# Fitting a minibinder to a greasy groove with charged edges

The DUF6457 domain-containing protein from Rothia poses a problem of shape and solvation. Its helices form a groove lined with leucine, valine and phenylalanine, with charged side chains at the edges. A binder has to cover the oily surface without crowding it, while leaving those charges either water or a partner.

Target sequence: MSKDSNELVEARLFLTTVAQHLDLDPKTVQDAMPFLLGMTKNVAHKAIRPAAPLTAFLVGLATAQASDSKTSIDVEVVRAQIVKAEAAIEEWISEQN

Starting binder: SDEELDEKVEKVIEKAYELIEELEEALEEGADDDEIDKILSLLHIIIFLLVVAGVPPKKTLKVVMDTVEVFFS

The two are predicted to dock like this:
């Protein structure tokens, strides 16, 4: 087993544990994880790496506002906020040129 | 209870700071983009989780800004 494969398994277990400790549905994390990872890569590559944690924070706020409670977070709501955040970044980038 | 949630939140924040330290070391050692992106991805998911869990935004924003500062220090 490579070091990277073992780290990925540990990361998924850790994040599932974090979700459970925060009284979140671990399935929300599992379902949203590919989209959150994709957002991180896009922000870091298209803008700058420090923008990625700020974007994650804003997407979290927008998701919380769009959700009735933390126990009813729908992955499609998370995806919608990611799409909005990435669209805003793309518009900002196009204005820099 | 409030005390139990606060303890769990503090444990999560403690783990976030372990990752921030890992990120700082990786940047100082000139780690490749894949290694940096993996650490950032974990931090970003933790930041997202803290927010949607209802942790006060000011507390989570401190984690965000401490992550950002690694790139400028």
């Amino acid at each position: 087993m490579s070091k990277d494969s073992n780290e990925l398994v540990e990361a998924r277990l850790f994040l599932t544990t974090v979700a459970q400790h925060l009284d979140l549905d671990p399935k929300t994390v599992q379902d949203a994880m590919p989209f959150l990872l994709g957002m991180t890569k896009n922000v870091a590559h298209k803008a700058i790496r420090p923008a990625a944690p700020l974007t994650a924070f804003l997407v979290g706020l927008a998701t919380a506002q769009a959700s009735d409670s933390k126990t009813s977070i729908d992955v499609e709501v998370v995806r919608a906020q990611i799409v909005k955040a990435e669209a805003a970044i793309e518009e900002w980038i196009s204005e820099q040129n | 209870s409030d005390e139990e949630l606060d303890e769990k939140v503090e444990k999560v924040i403690e783990k976030a700071y372990e990752l921030i330290e890992e990120l700082e070391e990786a940047l100082e050692e000139g780690a490749d983009d894949d290694e940096i992106d993996k650490i950032l991805s974990l931090l970003h998911i933790i930041i997202f989780l803290l927010v949607v869990a209802g942790v006060p935004p000011k507390k989570t924003l401190k984690v965000v800004m401490d992550t950002v500062e690694v790139f400028f220090s």

The binder has 73 residues in three helices. Helix 2 runs through the middle of the site, flanked by helices 1 and 3. All structures and binding changes here are computed predictions, with nothing measured in the lab. Each variant makes two replacements in the running best, initially the starting binder, and they carry forward only if the variant scores above it.

## Along the central helix

What does K38->F + I46->V do on helix 2?

Prediction: The variant scores about level with the start. Binder K38 has no steady partner, whereas phenylalanine there reaches target E7 and A11. The smaller valine at 46 still meets target F14. Extra contact does not necessarily bring a predicted gain.

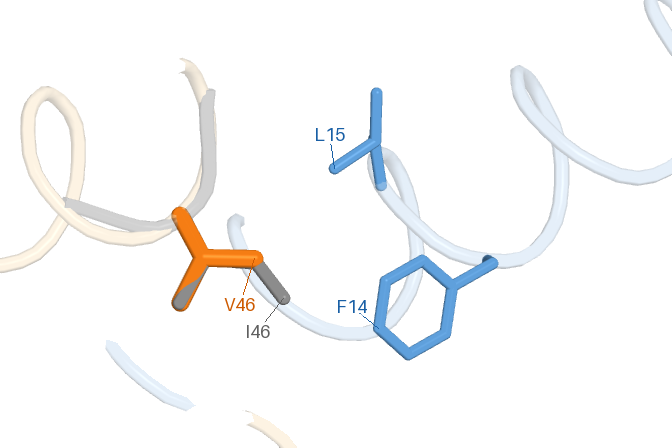
I46->V near target F14 and L15, with the old side chain gray, the new one orange and target residues blue. Dashes in these pictures mark polar contacts in a single prediction; the description keeps to bonds found in a majority of the models.

How does D37->Y + V68->F fare?

Prediction: The modelled interface deteriorates. Binder position 37 trades a salt bridge with target R49 for packing against K41, A44 and R49. On helix 3, position 68 shifts from target L54 to P50. Either aromatic ring may fit less well than the smaller group it replaces.

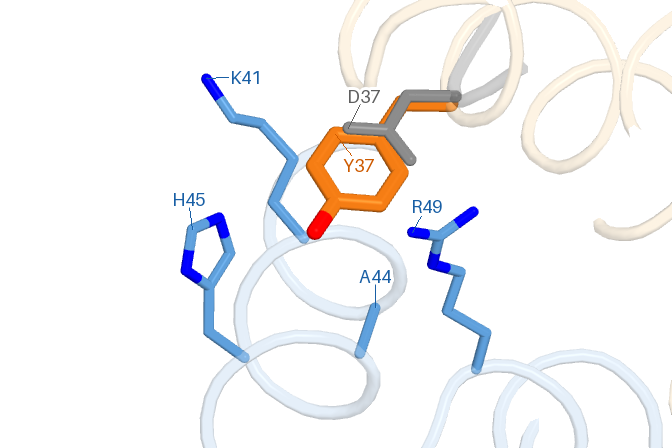
D37->Y beside target K41, A44, H45 and R49.

What happens with H44->W + A53->E?

Prediction: It scores far below the running best. Binder H44 hydrogen-bonds to target T40 and touches A52, P53 and A56; tryptophan keeps only A52 and A56. At the end of helix 2, glutamate loses alanine's contacts with target L22, L24 and K70. Bulk at the first site and charge beside leucines at the second are both plausible costs.

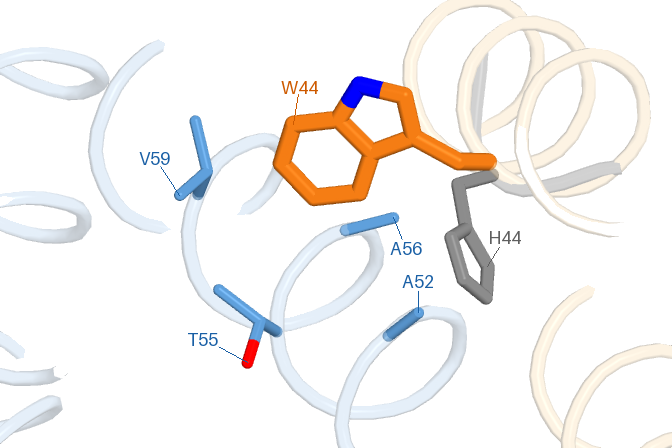
H44->W near target A52, T55, A56 and V59, with the old binder laid onto the new pose.

Where does I45->F + F72->L land?

Prediction: Below the running best. Binder I45 sits among target L15, L36 and L37. Phenylalanine leaves L37 and reaches V29, A32 and M33, while leucine at binder position 72 retains target P50. Contacts with target R49, I73 and L54 drop away elsewhere, suggesting that the ring may shift how the binder sits.

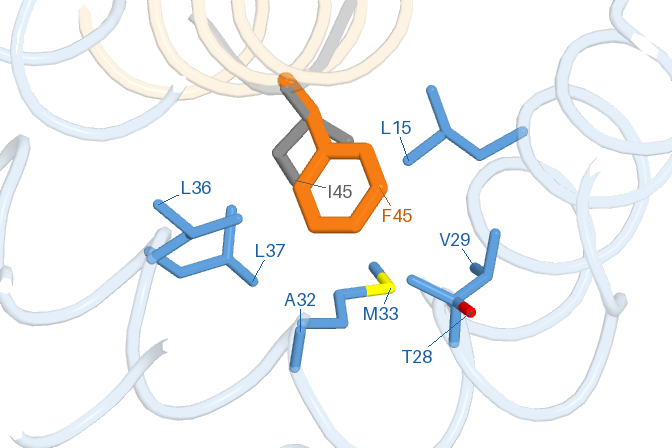
I45->F among target L15, V29, A32, M33, L36 and L37.

What comes of I36->L + L49->Y?

Prediction: The modelled interface deteriorates. Leucine at 36 only grazes target R49, which isoleucine leans against. Tyrosine at binder position 49 keeps target V18, L24 and V29 and adds L15 and A19, but bringing a hydroxyl into such oily surroundings may cost more than the packing returns.

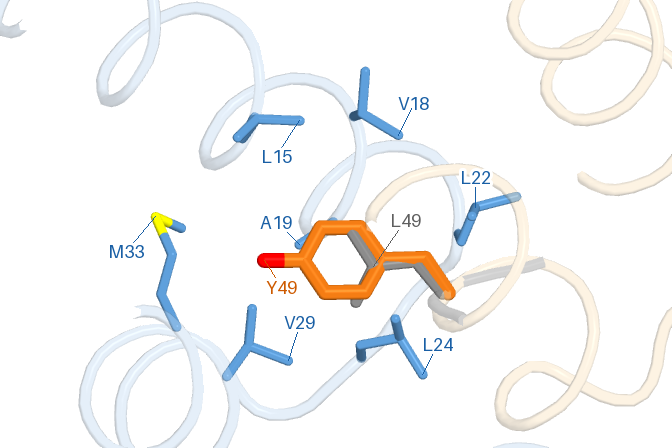
L49->Y among target L15, V18, A19, L24 and V29.

## The edge beside helix 1

What is the effect of K8->R + L40->N?

Prediction: The modelled interface improves, and both replacements enter the running best. Lysine at 8 simply rests against target H21. Arginine keeps that contact, hydrogen-bonds to the H21 backbone and forms a salt bridge with target D23, as its broad guanidinium group can serve several partners. Asparagine at 40 largely gives up leucine's contact with target R49. The arginine bonds are a likely explanation, though neither replacement is tested alone.

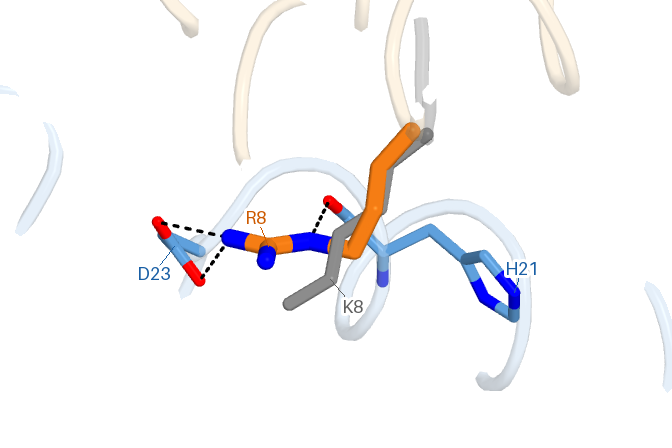
K8->R beside target H21 and D23.

## The hydrophobic groove

How does the interface respond to F48->Q + L61->Y?

Prediction: The variant scores far below the running best. Binder F48 fills a pocket made by target L36, V59, G60, T63 and V78, whereas glutamine reaches only A56 and V59. Tyrosine at 61 also loses most of leucine's contact with target F57. Both changes plausibly leave nonpolar surface poorly covered.

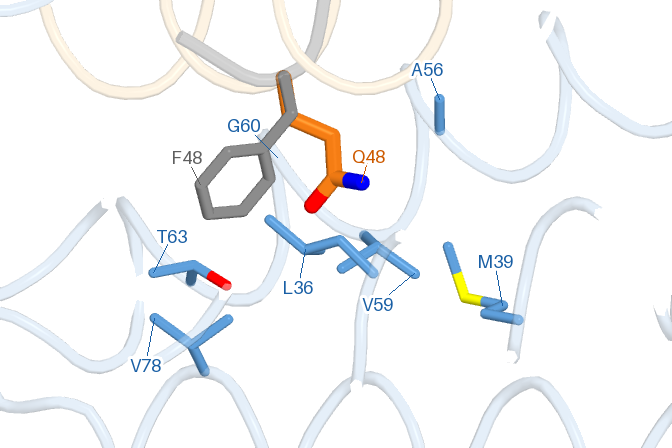
F48->Q among target L36, A56, V59, G60, T63 and V78.

What about L5->Q + I45->K?

Prediction: This pair scores below the running best. Binder L5 lies against target L22, which glutamine merely brushes. Lysine at 45 keeps target L15 and L36 and swaps L37 for M33. Its carbon chain can pack there, but its charge is probably costly to remove from water.

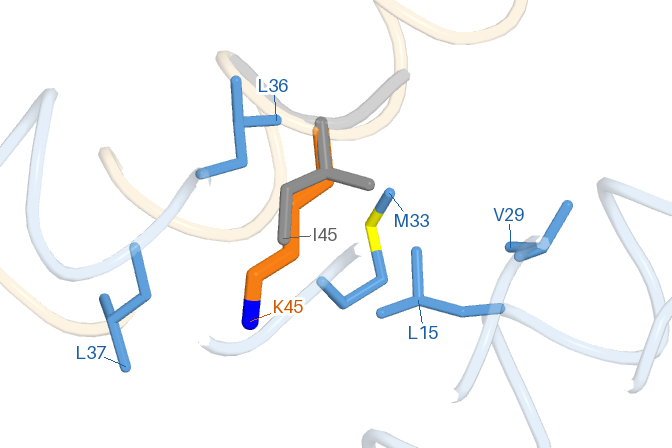
I45->K near target L15, M33, L36 and L37.

What follows from A53->W + F72->I?

Prediction: The modelled interface deteriorates sharply. Tryptophan retains alanine's neighbors, target L22 and L24, reaches K70 and hydrogen-bonds to the L22 backbone. Yet binder L5, R8 and V52 each lose an interaction nearby, as though the ring pushes them away. Isoleucine at 72 also loses contact with target P50.

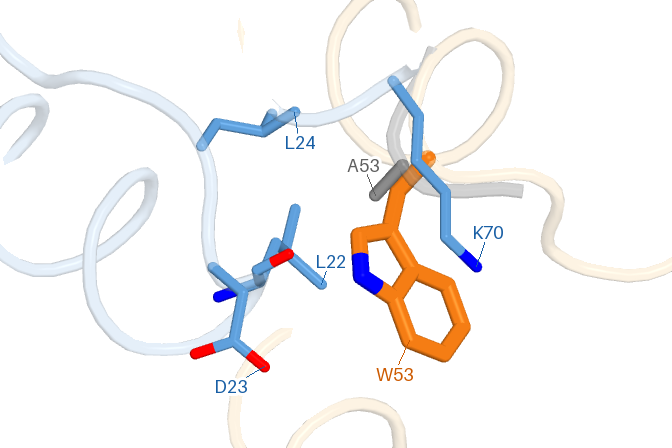
A53->W beside target L22, D23, L24 and K70.

How does L19->K + F48->Y compare?

Prediction: It roughly ties with the running best. Lysine at 19 touches target F14, as leucine does. Tyrosine at 48 meets the same pocket residues as phenylalanine, so the site appears to tolerate a hydroxyl when the ring stays, even though binder V52 loses target L24 and I73.

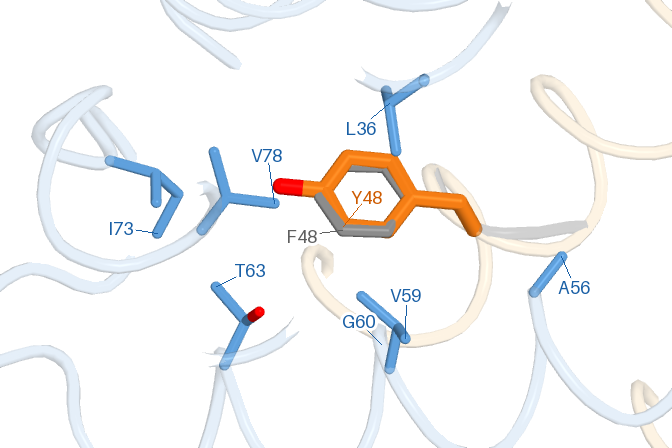
F48->Y among target L36, V59, G60, T63, I73 and V78.

And F48->L + M65->V?

Prediction: This variant falls far below the running best. Leucine at 48 keeps target L36, V59 and G60 and adds A56, but stops short of T63 and V78. Position 65 loses only a glancing touch on target L54. Alongside the glutamine and tyrosine variants, this suggests that the pocket needs an aromatic ring's reach as well as hydrophobicity.

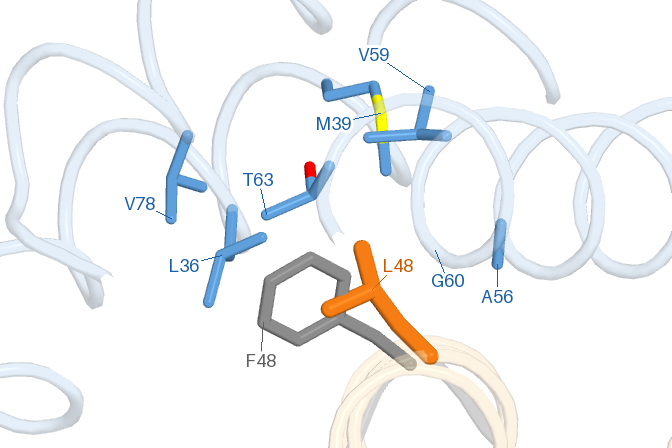
F48->L among target L36, A56, V59, G60, T63 and V78.

What does K38->Y + L50->W bring?

Prediction: The modelled interface deteriorates greatly. In the running best, binder K38 forms a salt bridge with target E7; tyrosine instead bonds to the E7 backbone and lies against E7 and A11. Position 50 contacts target L22 either way. The earlier tolerance of a ring at 38 casts suspicion on tryptophan's bulk, but the contacts do not explain so large a drop.

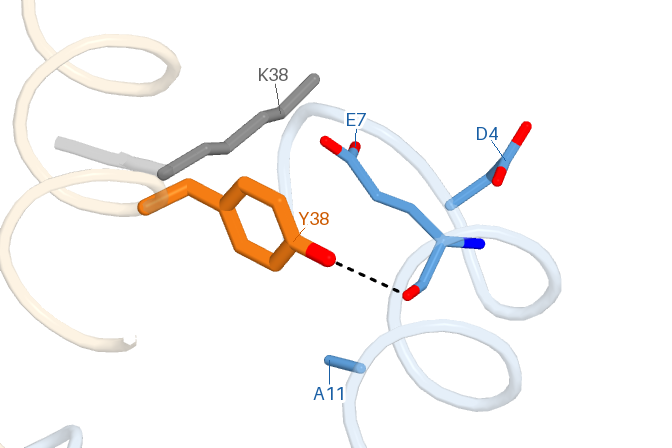
K38->Y near target D4, E7 and A11.

## Around target T40 and R49

What results from H44->F + T67->I?

Prediction: It scores below the running best. Phenylalanine at 44 keeps target T40 and A52, adds L36, M39 and A56, and leaves P53. Binder I47 also loses target P53, although position 67 retains it. As with tryptophan, a larger ring at 44 may disturb the packing around it.

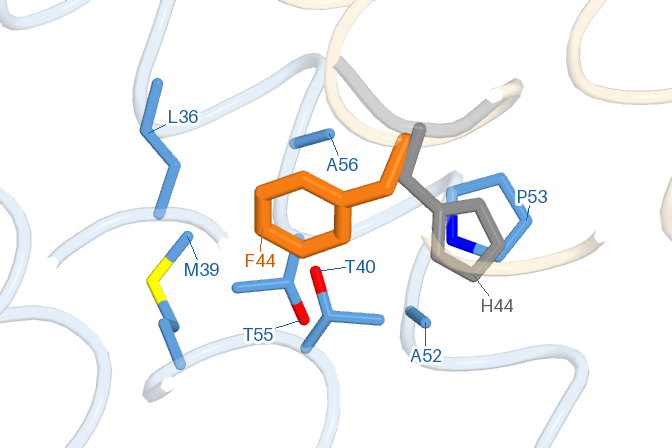
H44->F near target L36, M39, T40, A52, P53 and A56.

How does D37->Y + T60->E turn out?

Prediction: It scores far below the running best. Beforehand, binder D37 pairs with target R49 and binder T60 rests on target F57. The variant cannot be placed reliably on the target, so its contacts are unknown. A charge against F57 could be unfavorable, as could the tyrosine, but both ideas are conjecture.

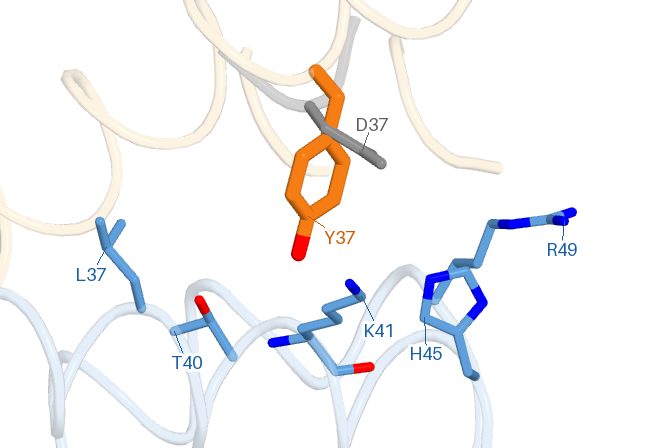
D37->Y with target L37, T40, K41, H45 and R49.

Where does E28->Q + H44->S land?

Prediction: Far above the running best, which it replaces, carrying both changes forward. Position 28 on helix 1 has no lasting target contact before or after. Serine at 44 keeps target T40 and gives up histidine's contacts with A52 and P53. Meanwhile, binder N40 gains a hydrogen bond to the backbone of target R49, and binder V68 reaches target P50, though some other contacts disappear. A small residue at 44 may let the helix settle more comfortably. That fits the tryptophan and phenylalanine variants, without excluding a contribution from Q28.

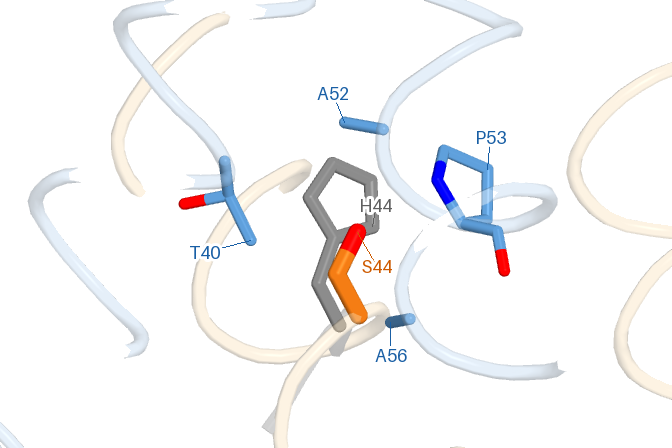
H44->S beside target T40, A52, P53 and A56.

What happens with I36->V + F71->Y?

Prediction: The modelled interface is essentially unchanged. Valine at 36 still touches target R49, and tyrosine at 71 lies against target R49 and P50 just as phenylalanine does. Both conservative replacements seem to preserve the relevant shape.

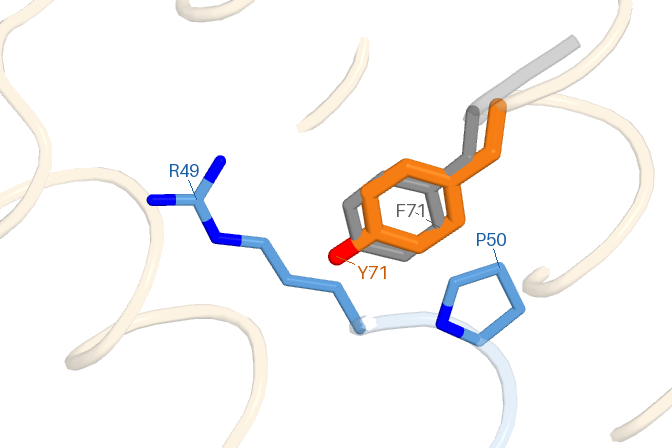
F71->Y beside target R49 and P50.

What about D33->K + F71->Y?

Prediction: It scores on a par with the running best. Lysine at 33 gives up aspartate's salt bridge and hardly meets target R49, while the ring at 71 again keeps its partners. That salt bridge appears dispensable, perhaps because water competes for charges at the edge of the site.

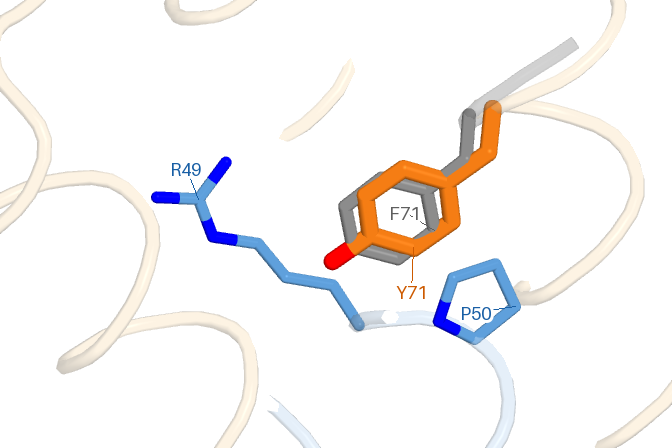
F71->Y in this variant, with target R49 and P50.

## The flanks of the central helix

What does D37->E + L42->F do?

Prediction: The modelled interface holds about steady. Glutamate at 37 touches target K41 in place of aspartate's salt bridge with R49. Phenylalanine at 42 keeps target A11 and F14 and exchanges L15 for E10. New polar links, from binder K38 to target E10 and from binder S44 to the backbone of target A52, may offset the losses. A missing salt bridge alone therefore seems unlikely to explain the D37->Y variants.

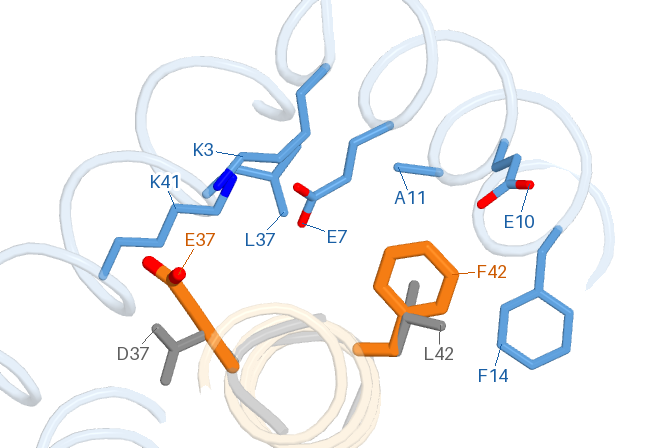
L42->F and D37->E near target E7, E10, A11, F14, L37 and K41.

## The whole interface

The best design overall carries K8->R + E28->Q + L40->N + H44->S. It scores far above the start, and its interface is predicted with confidence.

Final binder: SDEELDERVEKVIEKAYELIEELEEALQEGADDDEIDKINSLLSIIIFLLVVAGVPPKKTLKVVMDTVEVFFS

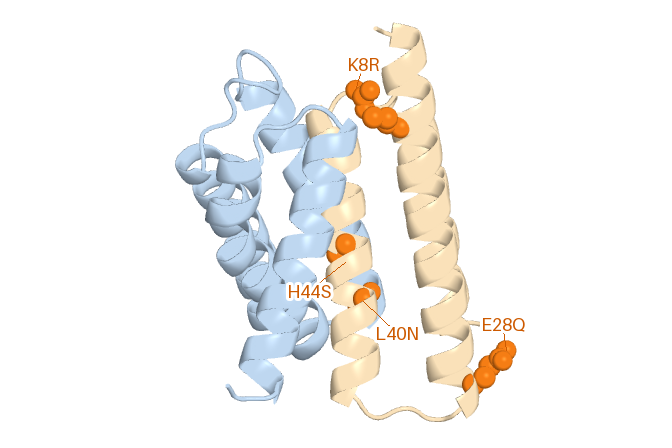
The final complex, with the target pale blue, the binder pale orange and side chains that differ from the start as orange spheres.

Because replacements come in pairs, the preferences of single positions are inferences. The predictions favor a hydrophobic core on binder helix 2: an aromatic ring at 48, either phenylalanine or tyrosine, aliphatic side chains at 45, 49 and 50, and a small alanine at 53. Binder I47, V51, T60, L61 and V64 cover target F57, and a ring at 71 meets target R49 and P50.

Around that core, they favor a small serine at 44 facing target T40, arginine at 8 to engage target H21 and D23, and asparagine at 40 to reach the backbone of target R49. The salt bridges from binder positions 33 and 37 each look negotiable.

They disfavor larger rings at binder positions 44, 45, 49, 50 and 53, tyrosine at 37, charges at 45, 53 and 60, and loss of the ring at 48. Against this target, predicted binding seems to depend more on matching each side chain to its space than on touching more residues.